The binder covers a stretch of beta sheet, with its adjoining loops and a short helix, on a lipocalin-like domain-containing protein from Hymenobacter. This surface mixes aromatic and aliphatic side chains with charged ones, many of them aspartates. The binder, an 81-residue miniprotein, meets it with strands, loops and a helix. Every structure and outcome described here is computed, and none is measured.

Target sequence: MPRFLSLLLLSLTLLTAACKKEESKPKPSIEGRWTLKELVDYEYDAEGKLLTQKSDSSPAALYFYTVISKDSILFYDVKDNSPLGGDKLTYLSSDTFTYSSVTVVVKELTDHKLVLRYPSRNRTAGRPYHEFEDVYSR

Starting binder sequence: MKFDDGLVLEVSEDETEVFIYDNGNLEFIADIERYDNFIKATLKDVKTGQEYFIKFPKGVSLEKILINIADKVRAIKEAQQ

The predicted pose of the binder on its target:
């Protein structure tokens, strides 16, 4: 009888402590479903001077959402939830990861906003190049 | 690809260009560029020379690309009215 009660009380204490630990460390997680809100295209000259900045937040541009997990990023069509593709994620640091052979920078991450910045691909010396930002909310 | 509203999208043999006809009139040309991490379509209005872009996740099918190009063309034309 006393041993069973002691085990039960210990269980309850551990459950409470676990809940408090989870509540006491609220930090934004990149994982989950993210709704696309804006696409930004930055164009630079060969010397890295900004030439143009175009953004699009129209419904026609916001046709996909993303689901980020520990090791993947997946894209889905907002109209019918059909898969549009995805890639494996490999983290390089707390705010950088690779997908599809390019380094992606997490420019902003809050509980409700995610901004990913990345190049179009490798620069060609002596030519203009592009960088992009995907702006998400949840 | 033919749509019920009179849009017709004709794709070049190498799938790098899309010609957008509205009831027989060529109105837009889109160039498709495939990068390692995404696909970019640059739409050019043949009358004004204005350019628009659409970005697609890597691996999006040509069919989905064409559907979304058509949607973008419709949005552009509605904004011009």
């Amino acid at each position: 009888m006393p041993r069973f009660l002691s085990l039960l009380l210990l269980s309850l204490t551990l459950l409470t402590a676990a809940c408090k630990k989870e509540e006491s460390k609220p930090k934004p997680s990149i994982e989950g479903r993210w709704t696309l809100k804006e696409l930004v295209d930055y164009e630079y000259d060969a010397e890295g001077k900004l030439l143009t900045q175009k953004s699009d937040s129209s419904p026609a541009a916001l046709y996909f959402y993303t689901v980020i997990s520990k090791d993947s990023i997946l894209f889905y069509d907002v109209k019918d939830n059909s898969p549009l593709g995805g890639d494996k994620l490999t983290y390089l640091s707390s705010d950088t990861f690779t997908y599809s052979s390019v380094t992606v920078v997490v420019k902003e991450l809050t509980d409700h906003k995610l901004v990913l910045r990345y190049p179009s691909r490798n620069r060609t010396a002596g030519r203009p190049y592009h960088e992009f930002e995907d702006v998400y909310s949840r | 690809m033919k749509f019920d509203d009179g849009l017709v999208l004709e794709v070049s043999e190498d799938e790098t260009e899309v010609f957008i006809y509205d009831n027989g009139n060529l109105e837009f040309i889109a160039d498709i560029e495939r990068y390692d991490n995404f696909i970019k379509a640059t739409l050019k209005d043949v009358k004004t020379g204005q350019e628009y872009f659409i970005k697609f996740p890597k691996g999006v099918s040509l069919e989905k690309i064409l559907i979304n190009i058509a949607d973008k063309v419709r949005a552009i034309k509605e904004a011009q009215q």

Each round makes one substitution in the binder and compares the result with the reference, the best design up to that point.

Round 1 changes tyrosine 35 to histidine, in a binder loop where the tyrosine rests against the target's Ser120. Predicted affinity is lower, and the starting design remains the reference. The variant cannot be placed reliably on the target, so its contacts offer no explanation.

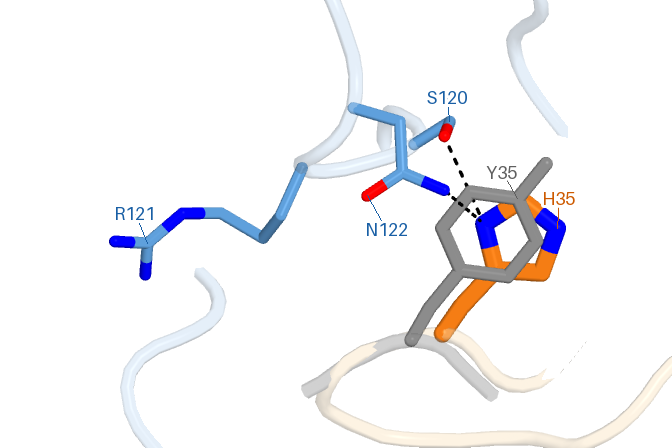
Tyrosine 35 to histidine near the target's Ser120, Arg121 and Asn122, with the old side chain in gray, the new one in orange and target residues in blue. In every panel, a dashed line is a polar contact in that particular model; the text goes by what most predictions agree on, which may be fewer bonds.

Round 2 changes alanine 75 to glutamate in the binder's helix, where the alanine only grazes the target's Ala60. Predicted affinity rises sharply, and this design becomes the reference. The glutamate lies against Ala60 and hydrogen bonds to its backbone and to the target's Ser58. These bonds, which a methyl group cannot make, apparently outweigh the repulsion from the target's nearby Asp56.

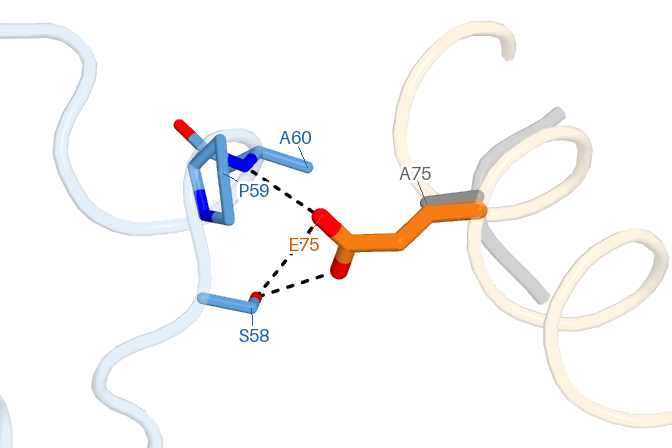
Alanine 75 to glutamate, with the target's Ser58, Pro59 and Ala60.

In round 3 the substitution is phenylalanine 56 to tyrosine, at a strand position that leans on the target's Tyr63. Predicted affinity is essentially unchanged, so the reference stays. The new ring keeps that contact, which suggests room for a hydroxyl. Elsewhere, the binder's Lys58 gains bonds to the target's Asp87 and Ser100, and its Gly59 a backbone bond to the target's Leu84, without net benefit.

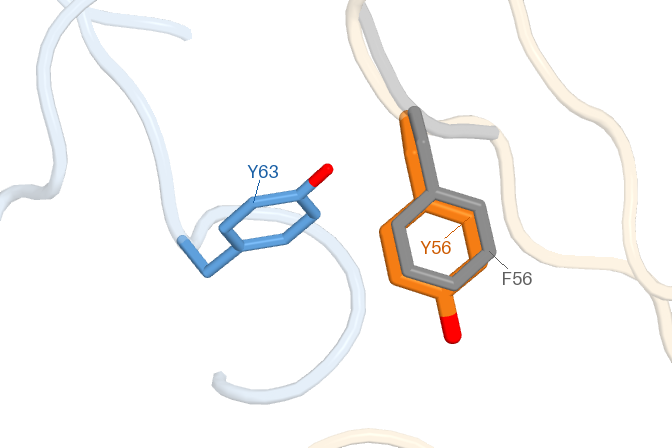
Phenylalanine 56 to tyrosine, beside the target's Tyr63.

Round 4 takes lysine 72 to tryptophan. This helix lysine forms a salt bridge with the target's Asp56, hydrogen bonds to Ser58 and touches Ala60. Predicted affinity falls steeply, and the lysine stays. Tryptophan keeps only the Ala60 contact, and although the binder's Ile54 now reaches the target's Ala61 and Tyr63, nonpolar packing seems a poor replacement for the charge pair and hydrogen bond.

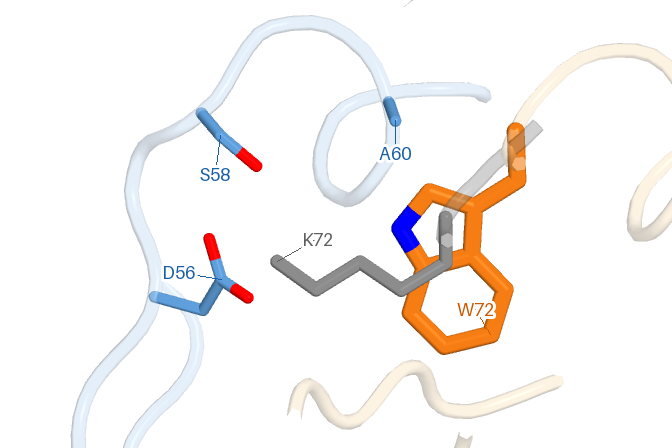
Lysine 72 to tryptophan, with the target's Asp56, Ser58 and Ala60.

Round 5 turns to a loop residue that sits against the target's Leu84, changing valine 60 to isoleucine. Predicted affinity is higher, and the isoleucine joins Glu75 in the reference. It keeps the contact and adds a backbone-to-backbone hydrogen bond with Leu84. The extra carbon may seat the loop so that the two main chains can pair.

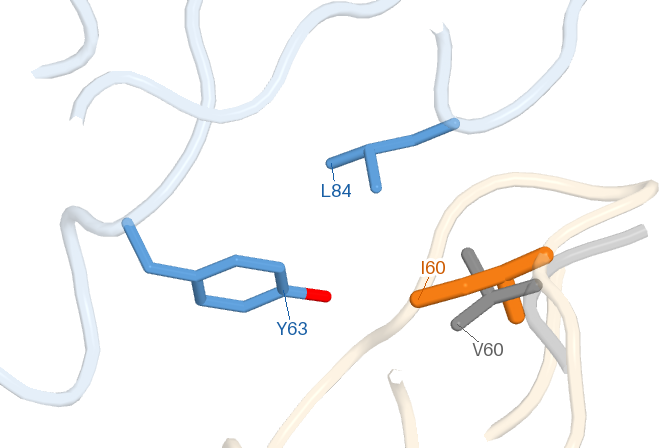
Valine 60 to isoleucine, with the target's Tyr63 and Leu84.

Glutamate 51 to arginine, in round 6, alters a strand residue that forms a salt bridge with the target's Lys54. Predicted affinity falls, and the substitution is dropped. The arginine finds no lasting partner, although the binder's Phe38 gains a contact with the target's Ser120. Replacing an attractive charge pair with two positive charges is the likely cost.

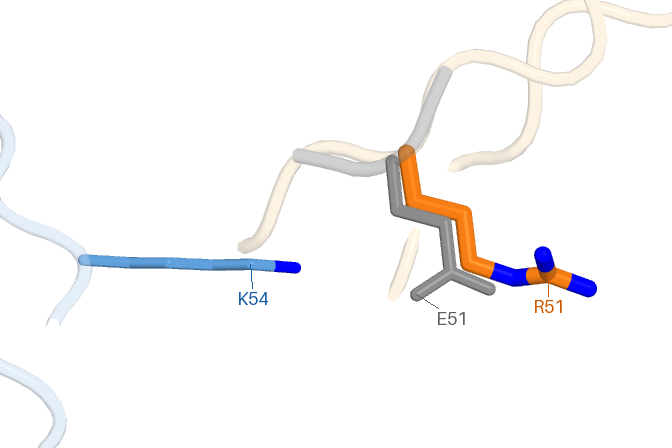
Glutamate 51 to arginine, beside the target's Lys54.

Round 7 changes phenylalanine 38 to leucine, in a loop where the ring nestles against the target's Tyr118 and Phe132. Predicted affinity holds about level, and the reference keeps its phenylalanine. Leucine touches both target rings too, so hydrophobic bulk seems to matter more here than aromaticity.

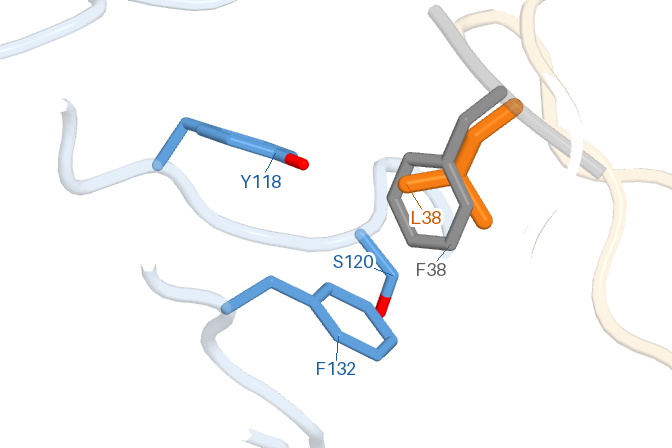
Phenylalanine 38 to leucine, with the target's Tyr118, Ser120 and Phe132.

Round 8 returns to the ring that leans on the target's Tyr63, with phenylalanine 56 to isoleucine. Predicted affinity is much lower, and the reference stands. Isoleucine scarcely reaches Tyr63. The binder also loses the contact of its Phe38 with the target's Tyr118 and the backbone bond of its Ile60 to the target's Leu84. Since tyrosine is tolerated, a flat ring here probably helps to position the surrounding interface.

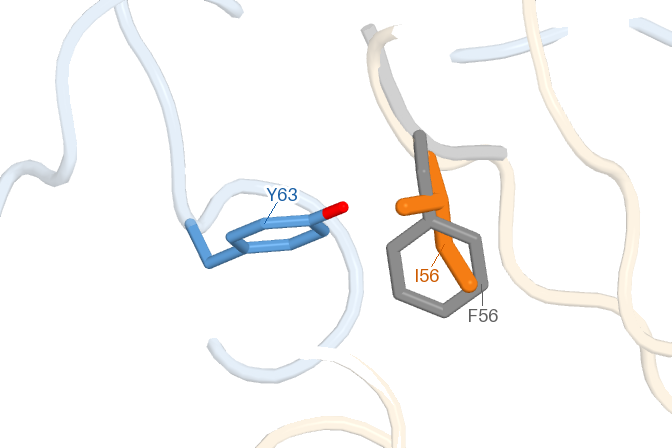
Phenylalanine 56 to isoleucine, beside the target's Tyr63.

In round 9 the substitution is isoleucine 60 to tyrosine, at the residue that meets the target's Leu84 through both side chain and backbone. Predicted affinity falls a long way, so isoleucine is retained. No dependable binding arrangement emerges for the variant. A site that accommodates valine and isoleucine may be too tight for a tyrosine ring, though there are no contacts to confirm this.

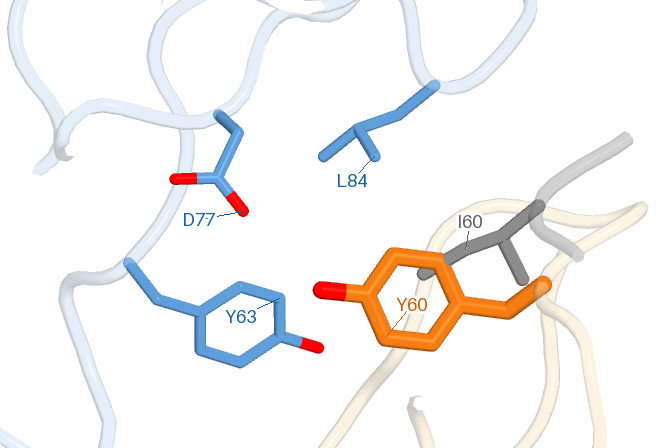
Isoleucine 60 to tyrosine, with the target's Tyr63, Asp77 and Leu84.

Round 10 changes glutamate 75 to threonine. The glutamate hydrogen bonds to the target's Ser58 and Ala60 backbone, close to Asp56. Predicted affinity is far lower, and the glutamate stays. Threonine still touches Ala60 but makes neither bond, probably because it is too short. A new hydrogen bond from the binder's Asp36 to the backbone of the target's Asn122 does not compensate.

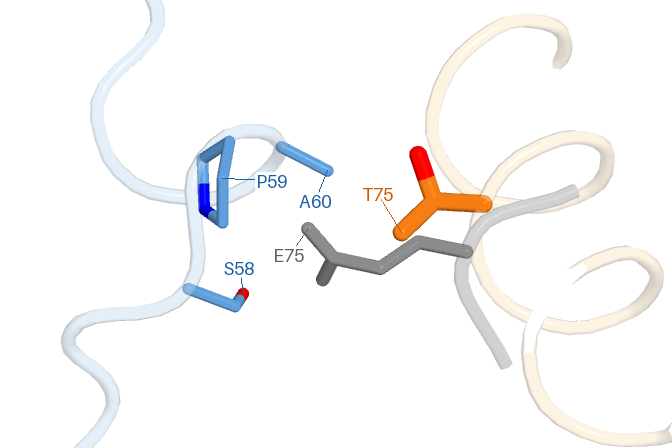
Glutamate 75 to threonine, with the target's Ser58, Pro59 and Ala60.

Asparagine 68 to aspartate, in round 11, modifies a helix residue lying against the target's Tyr63. Predicted affinity falls heavily, leaving the reference as it is. The variant's position on the target is too uncertain to yield contacts. The two side chains are nearly identical in shape, so the likely trouble is a negative charge beside an aromatic ring and near the target's Asp77.

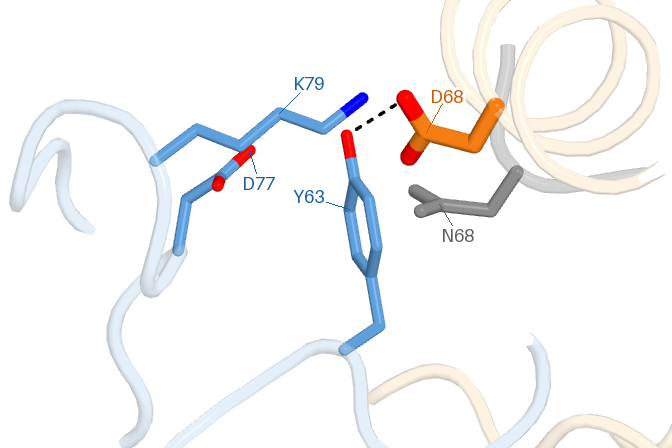
Asparagine 68 to aspartate, with the target's Tyr63, Asp77 and Lys79.

Round 12 takes glutamate 75 to arginine, again replacing the carboxylate that bonds to the target's Ser58 and Ala60 near Asp56. Predicted affinity is much lower, and the arginine is discarded. It touches Ala60 but forms neither hydrogen bond, and no salt bridge with Asp56. The binder's Asp36 and Phe53 also lose contact with the target's Arg121 and Leu39, respectively. Taken with alanine and threonine, this suggests that the site needs a long hydrogen-bond acceptor, whereas arginine is a donor.

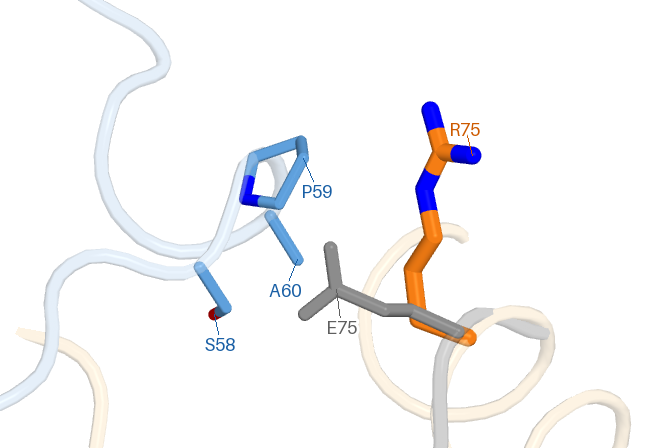
Glutamate 75 to arginine, with the target's Ser58, Pro59 and Ala60.

Round 13 changes lysine 40 to glutamate, on a strand where the lysine pairs with the target's Asp41 and lies along Phe132. Predicted affinity falls, and the reference is kept. The glutamate loses both interactions and brings its negative charge close to Asp41, presumably turning attraction into repulsion.

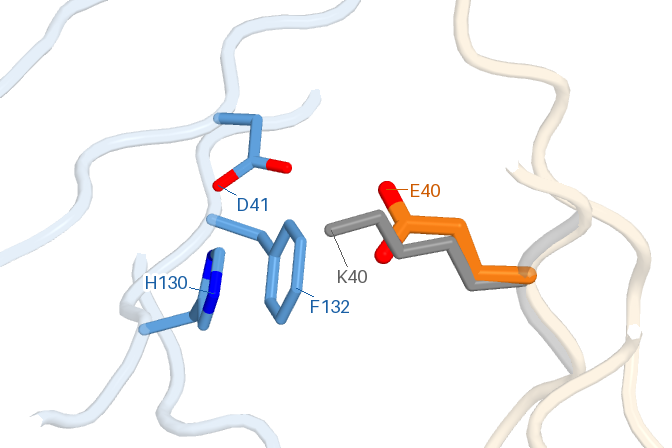
Lysine 40 to glutamate, with the target's Asp41, His130 and Phe132.

In round 14 the substitution is lysine 55 to phenylalanine. This strand lysine touches the target's Leu39 and Phe132, hydrogen bonds to Tyr118, forms a salt bridge with Asp134 and bonds through its backbone to Tyr63. Predicted affinity is lower, so the lysine remains. The ring keeps the backbone bond and contacts the target's Leu39, Asp41 and Phe132, while the binder's Phe53 loses its touch on Leu39. Lysine probably suits the site because its hydrocarbon stem supplies packing while its charged tip satisfies Tyr118 and Asp134.

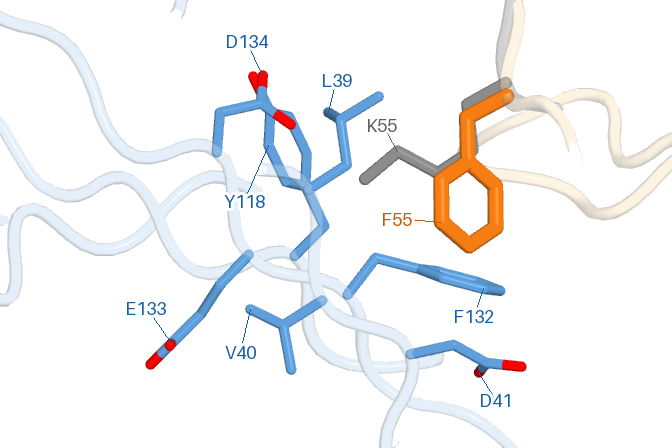
Lysine 55 to phenylalanine, with the target's Leu39, Asp41, Tyr118, Phe132 and Asp134.

Round 15 changes asparagine 37 to methionine. This loop residue touches the target's Tyr99 and Val102 and makes a backbone hydrogen bond to Tyr99. Predicted affinity barely moves, and the asparagine is kept. Methionine retains both packing contacts and adds the target's Val104 and Tyr118, but the hydrogen bond disappears. Gain and loss appear to cancel.

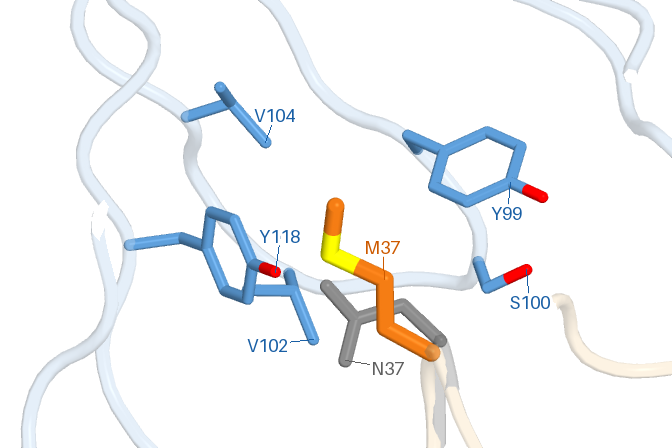
Asparagine 37 to methionine, with the target's Tyr99, Val102, Val104 and Tyr118.

Phenylalanine 53 to tyrosine, in round 16, adds a hydroxyl to a strand residue resting on the target's Leu39, Asp41 and Lys54. Predicted affinity falls sharply, and the reference does not change. Only the Lys54 contact survives. The hydroxyl may find neither room nor a bonding partner, pushing the ring out of place.

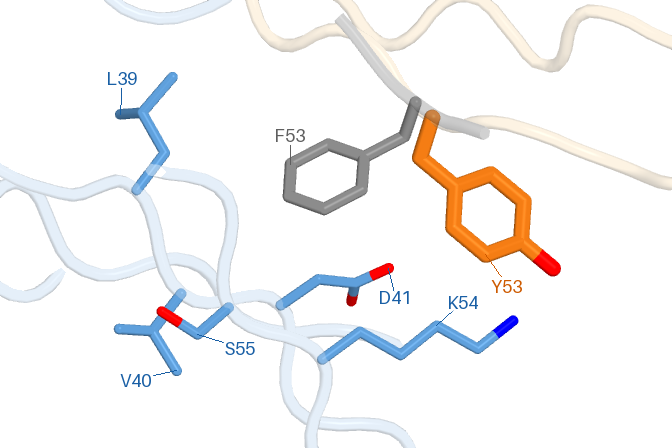
Phenylalanine 53 to tyrosine, with the target's Leu39, Asp41 and Lys54.

Round 17 revisits the helix position against the target's Tyr63, with asparagine 68 to valine. Predicted affinity rises, and the valine is carried into the reference. It touches the same tyrosine, so the contacts alone do not explain the gain. The order of valine, then asparagine, then aspartate suggests that the ring favors a nonpolar neighbor, which costs less to strip of water.

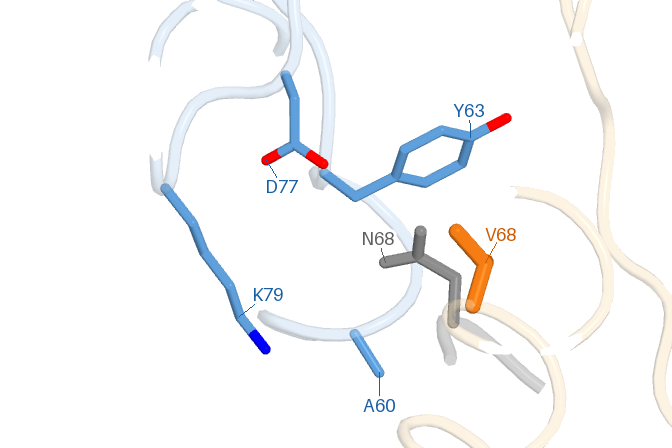
Asparagine 68 to valine, with the target's Ala60, Tyr63, Asp77 and Lys79.

Round 18 changes phenylalanine 53 to leucine. In the current reference, the ring spans the target's Leu39, Asp41, Lys54, Ser55, Asp56 and Phe132. Predicted affinity is lower, and phenylalanine stays. Leucine reaches only Asp41. The binder's Asn37 and Phe38 also part from the target's Tyr118, and Asn37 loses its bond to the backbone of the target's Thr103, although the binder's Tyr35 gains a contact with the target's Asn122. The smaller side chain seems to underfill the site and let the neighboring loop shift.

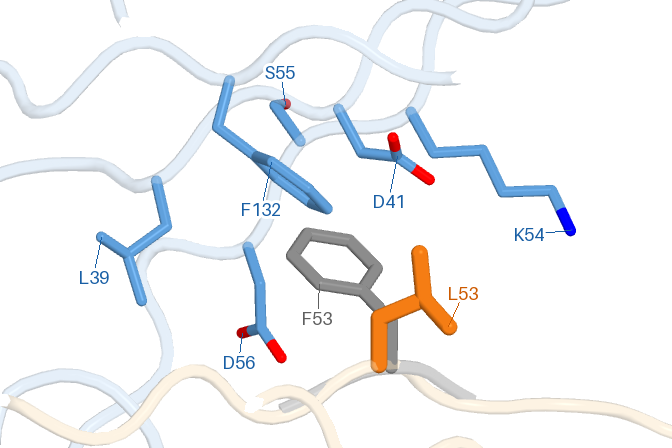
Phenylalanine 53 to leucine, with the target's Leu39, Asp41, Lys54, Ser55, Asp56 and Phe132.

Round 19 takes phenylalanine 53 to isoleucine, replacing the same broadly engaged ring. Predicted affinity falls, and the reference is unchanged. Isoleucine contacts just the target's Asp41 and Phe132, and the binder's Lys40 loses its salt bridge with Asp41. With tyrosine and leucine also predicted to bind less well, the site appears to need a broad, flat side chain without a polar tip.

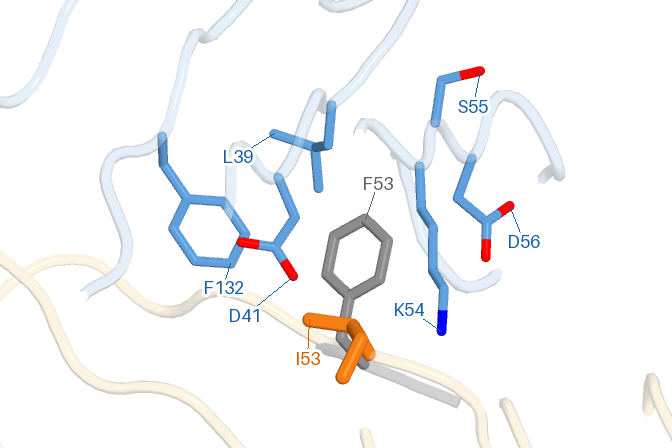
Phenylalanine 53 to isoleucine, with the target's Leu39, Asp41, Lys54, Ser55, Asp56 and Phe132.

The best design is the reference from round 17, which carries alanine 75 to glutamate, valine 60 to isoleucine and asparagine 68 to valine. Its predicted affinity is far higher than that of the starting design, and its interface is modelled with confidence.

Final binder sequence: MKFDDGLVLEVSEDETEVFIYDNGNLEFIADIERYDNFIKATLKDVKTGQEYFIKFPKGISLEKILIVIADKVREIKEAQQ

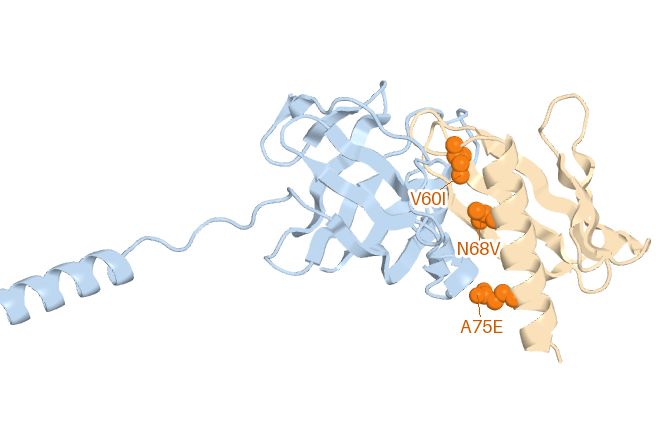
The final complex, with the target in pale blue, the binder in pale orange and the side chains that differ from the start as orange spheres.

Against this target, the predictions favor closely fitted hydrophobic side chains bordered by specific polar partners. On the binder, that means phenylalanine at 53 over the target's Leu39 and Phe132, and an aromatic ring at 56 and a small nonpolar residue at 68 against the target's Tyr63. Isoleucine is preferred at 60 beside the target's Leu84, while position 38 accepts phenylalanine or leucine against the target's Tyr118 and Phe132.

Among polar residues, the predictions favor binder lysines at 40, 55 and 72, facing the target's Asp41, Asp134 and Asp56 respectively. They favor glutamate at 51 opposite the target's Lys54, and especially at 75, where it bonds to the target's Ser58 and Ala60 backbone. The binder's Lys64 also pairs with the target's Asp77 and Asp80, and its Asp71 with the target's Lys79, though neither position is tested.

The predictions disfavor reversing the binder's paired charges, trading Lys55 or Lys72 for an aromatic ring, and removing the carboxylate at 75. They also weigh against aliphatic replacements at 53 or 56, tyrosine at 53 or 60, histidine at 35 and a negative charge at 68.